Scientist: One valine on the target meets four side chains of our starting minibinder. The target is a bacterial stress responsive alpha-beta barrel domain protein, and the binder has 94 residues.

Target sequence: MTGAGRTEEKLMLKHIVFIKFKKDATEAEIADMEKGLRALPSIIPEIKGFEFGRDVVRAERSYDFALVAAFADLDAMKRYQVHPSHVEVVGKVKKVAEGLLAVDFTY

Starting binder: GQKSRNYRKAARALRRVYELALKAEEIDPEELAKNLFALIKQALKLLEKKDDGLDVIEAAIVAASDFIEDYEGFPKSVRREARRIRKNYKNYDV

Structure prediction before any mutation:
């Protein structure tokens, strides 16, 4: 079936974050952030997909860490962002992050 | 301790923000905005104390301000006020 003749499909939202770590961020602090992230899918019902990890290529263009998450729609992602457990993790990210980039797209 | 109490206050405010977000479309927009800004004001006062947990309190202000700014149910004037608060903080959202 082509796109012609189809009704509007419900799209989901992909949320992608890249983190560049501070030079003085410790392994303990980064591990604490990872532990917080790992717990979120079982706590926050809006999360439909949740993957993260450290960069293994370490090229000049590389950031240090990525998160790839999925939500039913933009409103679900907004509720995730204000969820107390997510905000607690944001506090941990602040300790280690020099910079963040984000891309959010429907699919 | 006192530091633990401030953290608990911030956590309760965040839980309230999340609960309001779950049912935002069912709440009168003026009442919703009033409640959310009251929570932001409470968090700003906690930040002034410079106690332990400042990072979590700041993250709470950012999260609530971002929610208000992005909620299409609010007039632009309400969203701009949240943006003015938001601009004072870096974005560490994940």
């Amino acid at each position: 079936m082509t796109g012609a003749g189809r009704t509007e499909e419900k799209l989901m939202l992909k949320h992608i974050v890249f983190i560049k770590f501070k030079k003085d961020a410790t392994e303990a602090e980064i591990a604490d952030m990872e532990k917080g992230l790992r717990a979120l899918p079982s706590i926050i019902p809006e999360i439909k997909g949740f993957e993260f990890g450290r960069d293994v290529v370490r090229a000049e263009r590389s950031y240090d860490f990525a998160l790839v998450a999925a939500f039913a729609d933009l409103d679900a992602m907004k509720r995730y962002q204000v969820h107390p457990s997510h905000v607690e993790v944001v506090g941990k990210v602040k300790k280690v992050a020099e910079g963040l980039l984000a891309v959010d797209f429907t699919y | 301790g006192q530091k633990s109490r401030n953290y608990r206050k911030a956590a309760r405010a965040l839980r309230r923000v999340y609960e309001l977000a779950l049912k935002a479309e069912e709440i009168d927009p003026e009442e919703l905005a009033k409640n959310l800004f009251a929570l932001i004001k409470q968090a700003l006062k906690l930040l002034e104390k410079k106690d332990d947990g400042l990072d979590v309190i700041e993250a709470a202000i950012v999260a609530a301000s971002d929610f208000i700014e992005d909620y299409e149910g609010f007039p632009k004037s309400v969203r701009r006020e949240a943006r003015r608060i938001r601009k004072n903080y870096k974005n560490y959202d994940v």

Colleague: That is target Val82, touched by the binder's first and third helices, while the binder's tail lies near target Val93 and Lys94. Every structure, gain, loss and tie we discuss is a computational estimate, not a measurement.

Scientist: Taking the start as our working design, is the binder variant p.Tyr92Arg predicted to be stronger or weaker?

Colleague: Weaker. Tyr92, in the binder's tail, rests against target Val93, Lys94 and Ala97. With arginine, the complex cannot be modelled reliably. Losing the ring and putting a positive charge beside Lys94 may both contribute.

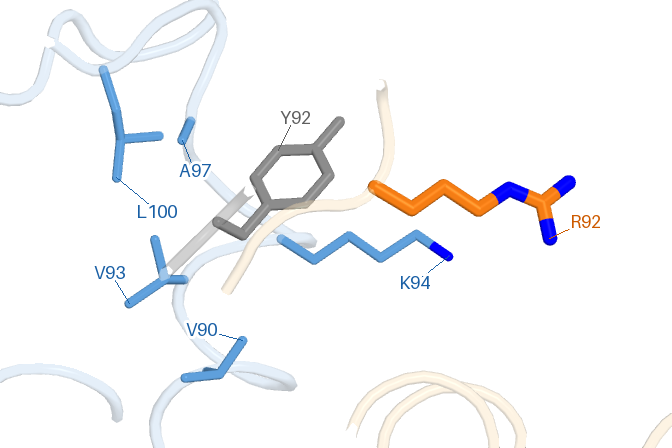
Binder p.Tyr92Arg is overlaid on the earlier pose near target Val93, Lys94 and Ala97, with the old side chain gray, the new one orange and target residues blue. Each close-up shows one of several predicted models, with close polar atoms joined by dashes; a bond that most other predictions lack is treated as absent in the text.

Scientist: Before I order p.Ala59Gln, is it expected to hurt binding?

Colleague: No, it is essentially neutral. In the binder's third helix, Ala59 touches target Val90, and the longer glutamine reaches Val87 too. The tail gains contact with target His86, but binder Tyr92 loses target Val93. These changes may offset each other, and alanine stays.

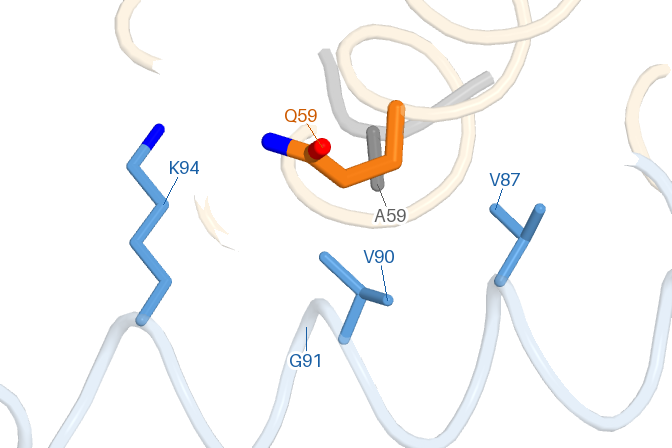
Binder p.Ala59Gln is shown with target Val87, Val90, Gly91 and Lys94.

Scientist: Is predicted binding better after p.Tyr92Leu, or not?

Colleague: Not better; about unchanged. Leucine keeps only target Lys94 of the tyrosine's partners. Binder Val94 trades a backbone hydrogen bond with target His15 for one with His86, and binder Asp55 loses its salt bridge to target Lys94. A sizeable hydrophobic side chain seems able to substitute for the ring, though the working design keeps tyrosine.

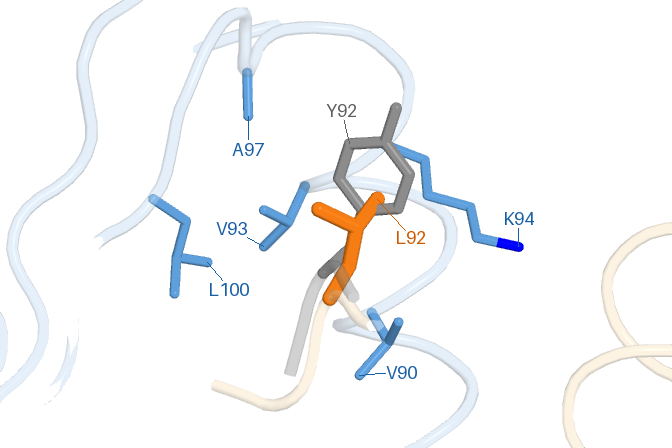
Binder p.Tyr92Leu is shown with target Val93, Lys94, Ala97 and Leu100.

Scientist: Up, down or flat: where does p.Glu58Met send computed binding?

Colleague: Down. Glu58, on the binder's third helix, forms a salt bridge with target Lys94. Uncharged methionine cannot replace that attraction, which is a plausible cause, although the variant yields no dependable pose to inspect.

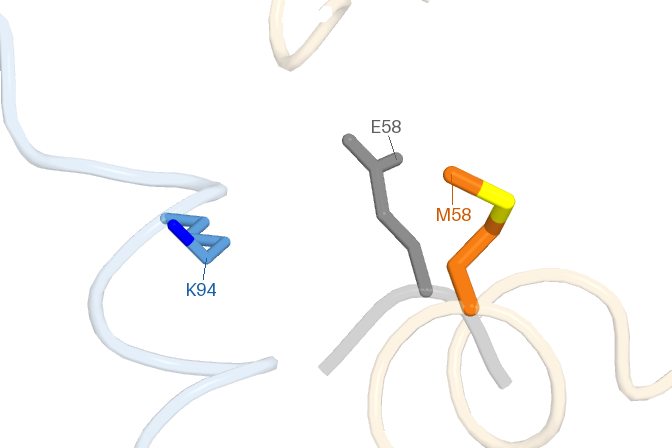
Binder p.Glu58Met is shown beside target Lys94.

Scientist: Describe the change in predicted affinity from p.Ala63Trp.

Colleague: Predicted affinity falls. Binder Ala63 sets its methyl group against target Val82. The tryptophan variant's placement is uncertain, but I suspect the bulky indole has no room where the third helix approaches so closely.

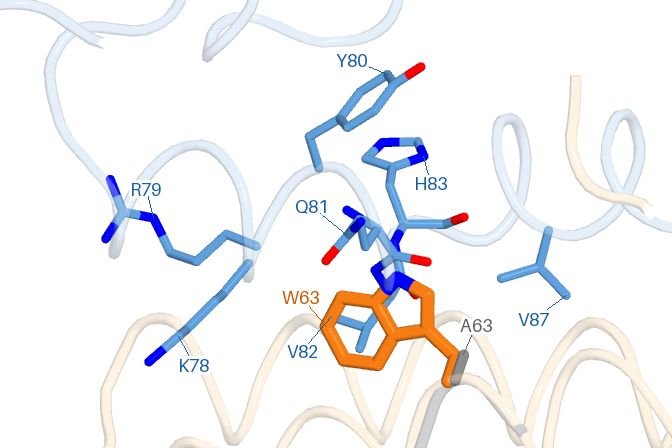
Binder p.Ala63Trp is overlaid on the earlier pose near target Gln81, Val82 and His83.

Scientist: Could you say whether p.Asp93Asn is favourable for binding?

Colleague: Yes, it is predicted to be favourable. The tail's Asp93 only grazes the target, whereas asparagine settles against target Gln81 and His86. Neighbouring binder Val94 also gains a backbone hydrogen bond to His86. A neutral amide is probably easier to tuck in here than a carboxylate of similar size. This becomes the working design.

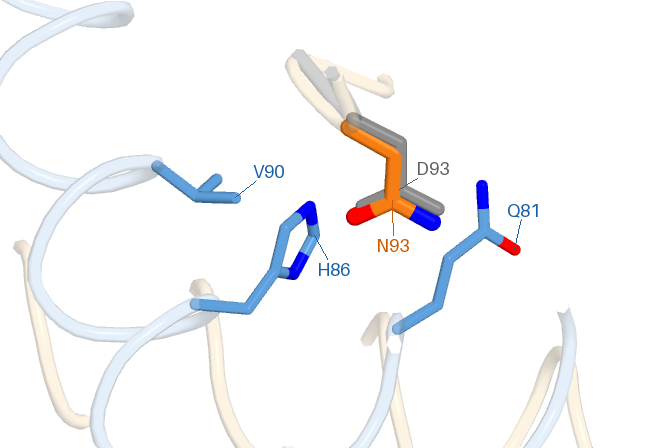
Binder p.Asp93Asn is shown with target Gln81, His86 and Val90.

Scientist: Which describes p.Ala11Arg: stronger than that working design, or weaker?

Colleague: Stronger, by prediction, so it is carried forward. Ala11, in the first helix, just brushes target Pro84, and arginine finds no consistent partner. The binder shifts, bringing its Leu32 and Asn35 to target Arg79, while its Tyr7 loses target Glu88 and its Leu14 loses Pro84 and Val87. The contacts do not clearly explain the gain.

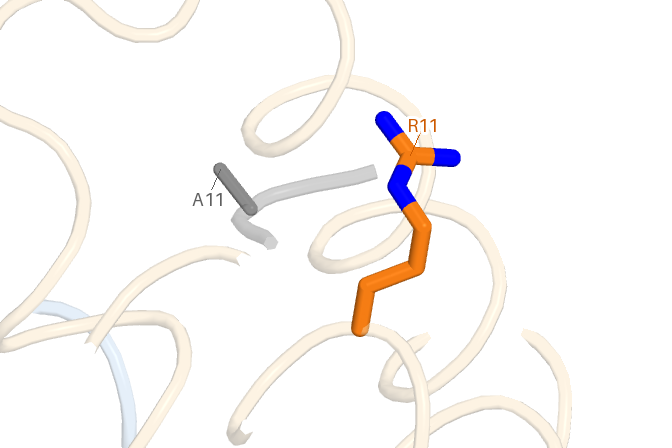
Binder p.Ala11Arg is shown with the old binder overlaid on the new pose and no target residue near enough to draw.

Scientist: Before p.Arg15Gln/p.Phe67Tyr goes on the order sheet, does the pair hurt predicted binding?

Colleague: No, it helps. Binder Arg15 has no lasting contact in the working design, while Gln15 lies against target Pro84. Binder Tyr67 keeps the phenylalanine's contact with target Val82 and adds Lys78. The pose moves again, restoring the hydrogen bond from binder Tyr7 to target Glu88 and bringing binder Arg11 onto Pro84. Both swaps are kept, though this round cannot divide the credit.

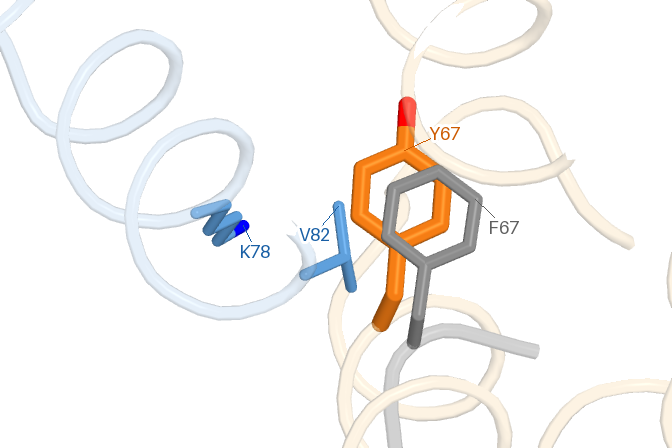
Binder p.Phe67Tyr is shown with target Lys78 and Val82.

Scientist: Is modelled binding better after p.Leu14Arg/p.Glu58Asp, or not?

Colleague: It is far worse. Binder Leu14 covers target Pro84 and Val87; arginine keeps Val87 and forms a salt bridge with Glu88, but leaves Pro84, as does binder Arg11. The shorter Asp58 still pairs with target Lys94. Disturbed hydrophobic packing may outweigh the new charge pair, but either swap could be responsible.

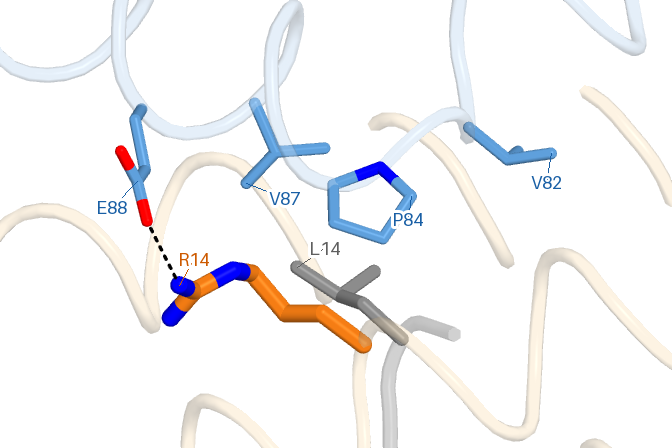
Binder p.Leu14Arg is shown with target Val82, Pro84, Val87 and Glu88.

Scientist: Up, down or flat for p.Val94Ile?

Colleague: Down, in the prediction. Val94, the binder's last residue, touches target Val93 and makes backbone hydrogen bonds to His15 and Tyr80. Isoleucine reaches further, to target Val17, Leu37 and Leu67, and bonds to His86 in place of His15. Meanwhile, binder Tyr7 and Arg11 lose target Glu88 and Pro84, respectively. Accommodating extra bulk at the tail may cost the first helix its grip.

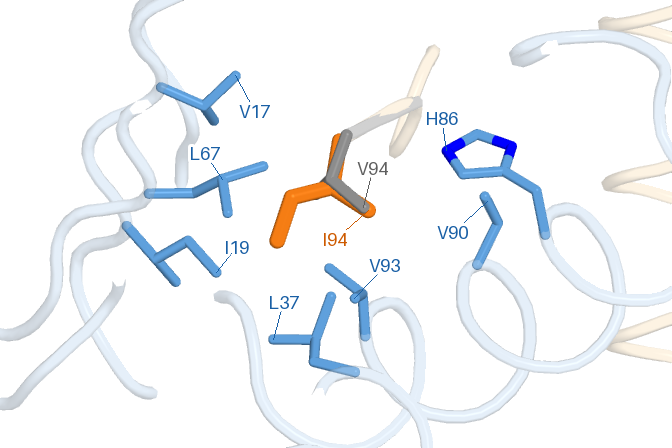
Binder p.Val94Ile is shown with target Val17, Leu37, Leu67, His86 and Val93.

Scientist: What happens to predicted affinity with p.Tyr92Val?

Colleague: It falls sharply. In the working design, binder Tyr92 spans target Val93, Lys94, Ala97 and Leu100. Valine reaches only the first two, and the binder shifts, shedding first-helix contacts with target Glu88 and Pro84. Given leucine's earlier tie, reach seems to matter as well as hydrophobicity.

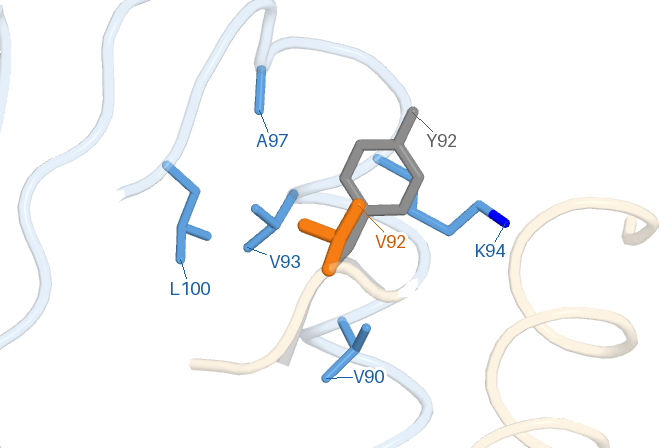
Binder p.Tyr92Val is shown with target Val93, Lys94, Ala97 and Leu100.

Scientist: Would you call p.Val17Ala/p.Ala59Gly a favourable change?

Colleague: No, it is computed to be strongly unfavourable. Binder Val17 rests on target Val82 and binder Ala59 on target Val90, while their smaller replacements scarcely reach the target. Both swaps remove nonpolar surface, and glycine may also loosen the third helix. Their separate costs are unknown.

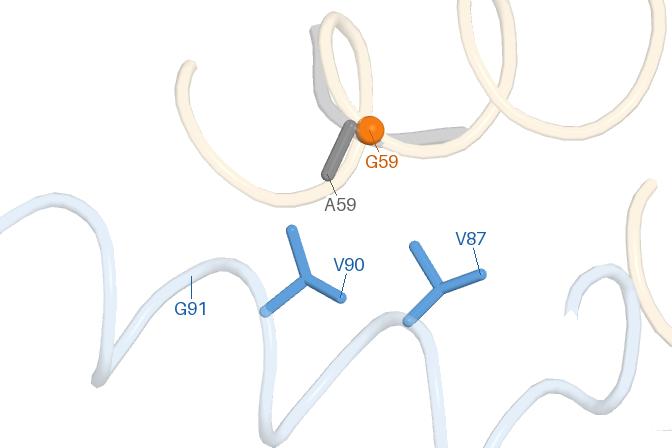
Binder p.Ala59Gly is shown with target Val87, Val90 and Gly91.

Scientist: Does p.Tyr92Asp make a stronger binder or a weaker one?

Colleague: A much weaker one, as modelled. Aspartate forms a salt bridge with target Lys94 and still touches Leu100, but gives up the tyrosine's contacts with Val93 and Ala97. The pose shifts too, and binder Tyr7 leaves target Glu88. Complementary charge apparently cannot replace broad nonpolar coverage here.

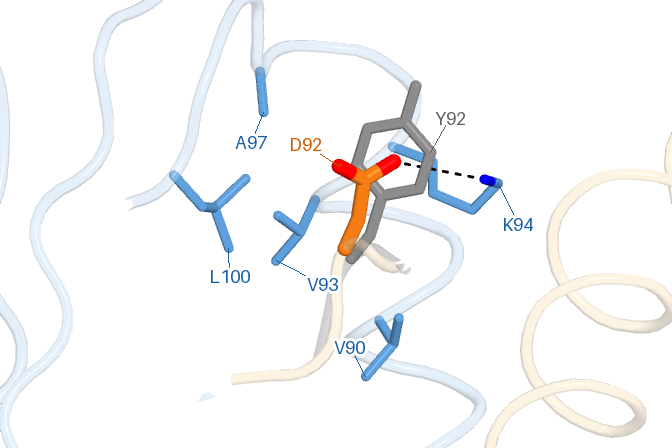
Binder p.Tyr92Asp is shown with target Val93, Lys94, Ala97 and Leu100.

Scientist: If I order p.Val94Tyr, should I expect binding to suffer?

Colleague: Yes, predicted binding suffers badly. Tyrosine touches target Val90, Val93 and Leu100, but the valine's backbone hydrogen bonds to His15 and Tyr80 give way to one with Gln81. Binder Tyr92 also loses target Ala97 and Leu100. The large ring probably pushes the tail out of its seat.

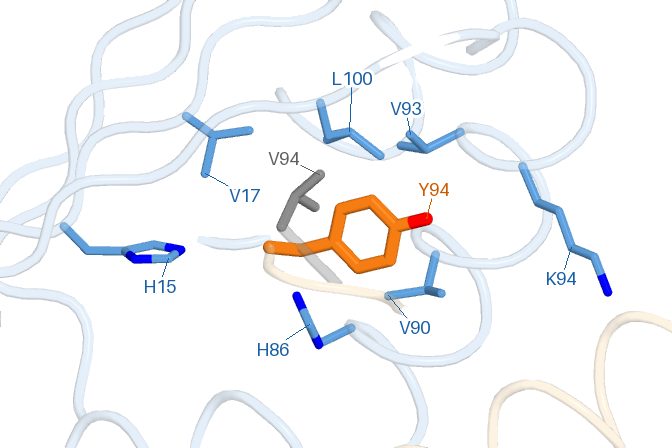
Binder p.Val94Tyr is shown with target His15, Val90, Val93 and Leu100.

Scientist: Is binding better after p.Leu14Arg/p.Tyr71Glu?

Colleague: No, it is predicted to be far worse. Binder Leu14 sits on target Pro84 and Val87, while Tyr71, in a binder loop, only skims target Lys78. No trustworthy arrangement emerges for the variant. Both rounds containing Arg14 fare very poorly, which casts suspicion on it, but neither tests it alone.

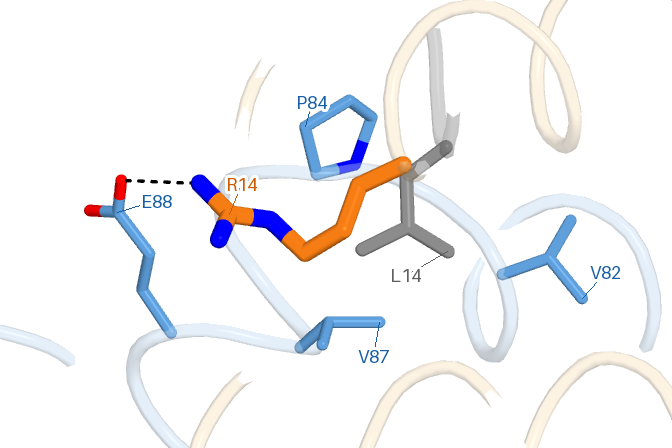
Binder p.Leu14Arg is shown near target Val82, Pro84, Val87 and Glu88.

Scientist: Is computed binding up, down or flat with p.Asn93Gly?

Colleague: Down. Binder Asn93 leans on target Gln81, whereas glycine makes only glancing contact with Val90 and Leu100. The binder repositions, losing first-helix contacts with target Glu88 and Pro84. Removing the side chain may leave the tail too flexible, so asparagine stays.

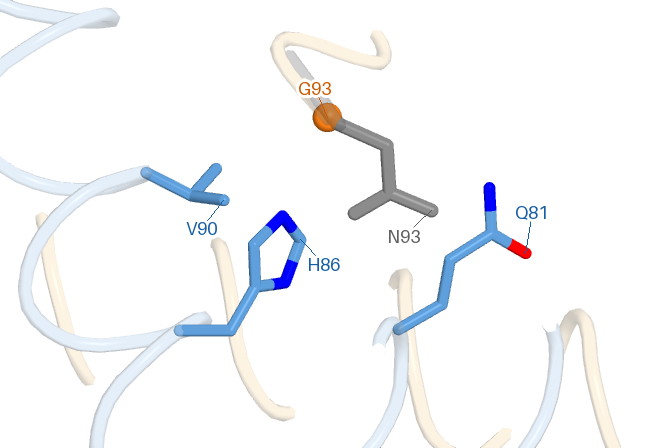
Binder p.Asn93Gly is shown with target Gln81, His86 and Val90.

Scientist: Describe how predicted affinity responds to p.Leu14Ile.

Colleague: It rises. Isoleucine keeps the leucine's contacts with target Pro84 and Val87 and adds Val82, although binder Arg11 loses a hydrogen bond to target Ser85. Branching closer to the backbone seems to fit this nonpolar patch better with no added bulk. The swap is kept.

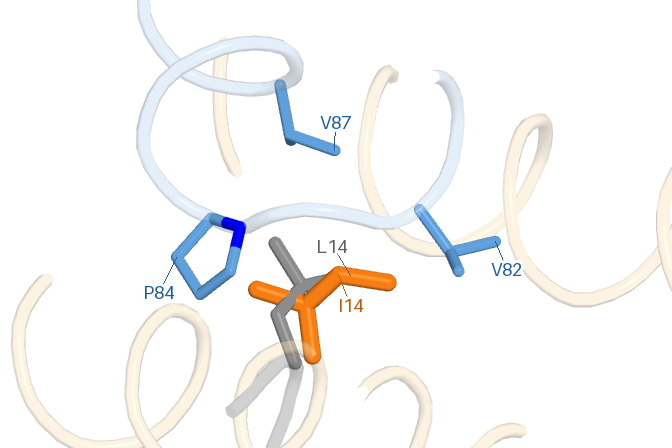
Binder p.Leu14Ile is shown with target Val82, Pro84 and Val87.

Scientist: Which design ranks best overall?

Colleague: The one carrying p.Ala11Arg/p.Leu14Ile/p.Arg15Gln/p.Phe67Tyr/p.Asp93Asn. Its predicted binding is far better than the start's, and its interface is modelled with confidence.

Its sequence is: GQKSRNYRKARRAIQRVYELALKAEEIDPEELAKNLFALIKQALKLLEKKDDGLDVIEAAIVAASDYIEDYEGFPKSVRREARRIRKNYKNYNV

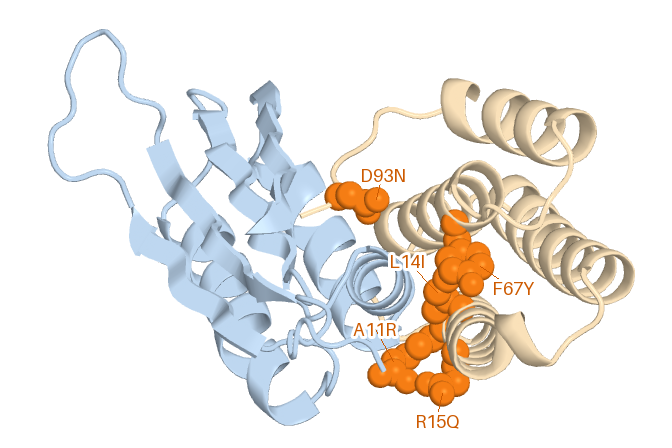
The whole final complex shows the target in pale blue and the binder in pale orange, with side chains that differ from the start as orange spheres.

Scientist: So what does this target want from a binder?

Colleague: The predictions favour closely fitted nonpolar side chains over target Val82, Pro84, Val87 and Val90: binder Ile14 and Val17, a small Ala63, and alanine or glutamine at 59, flanked by the rings of Tyr18 and Tyr67. Around that patch, they favour acidic binder residues at 55 and 58 near target Lys94. In the best design, binder Tyr7 and Arg11 engage target Glu88, and binder Gln15 meets Pro84.

In the binder's tail, they favour a large hydrophobic residue at 92, asparagine at 93 and a compact valine at 94, with backbone hydrogen bonds to target His15, Tyr80 and His86. They disfavour extra bulk at 63 or 94, short or charged residues at 92, methionine at 58 and glycine at 93. Paired swaps also caution against arginine at 14 and shrinking 17 and 59 together. A new salt bridge or extra contact is no assurance of better predicted binding when existing packing is lost.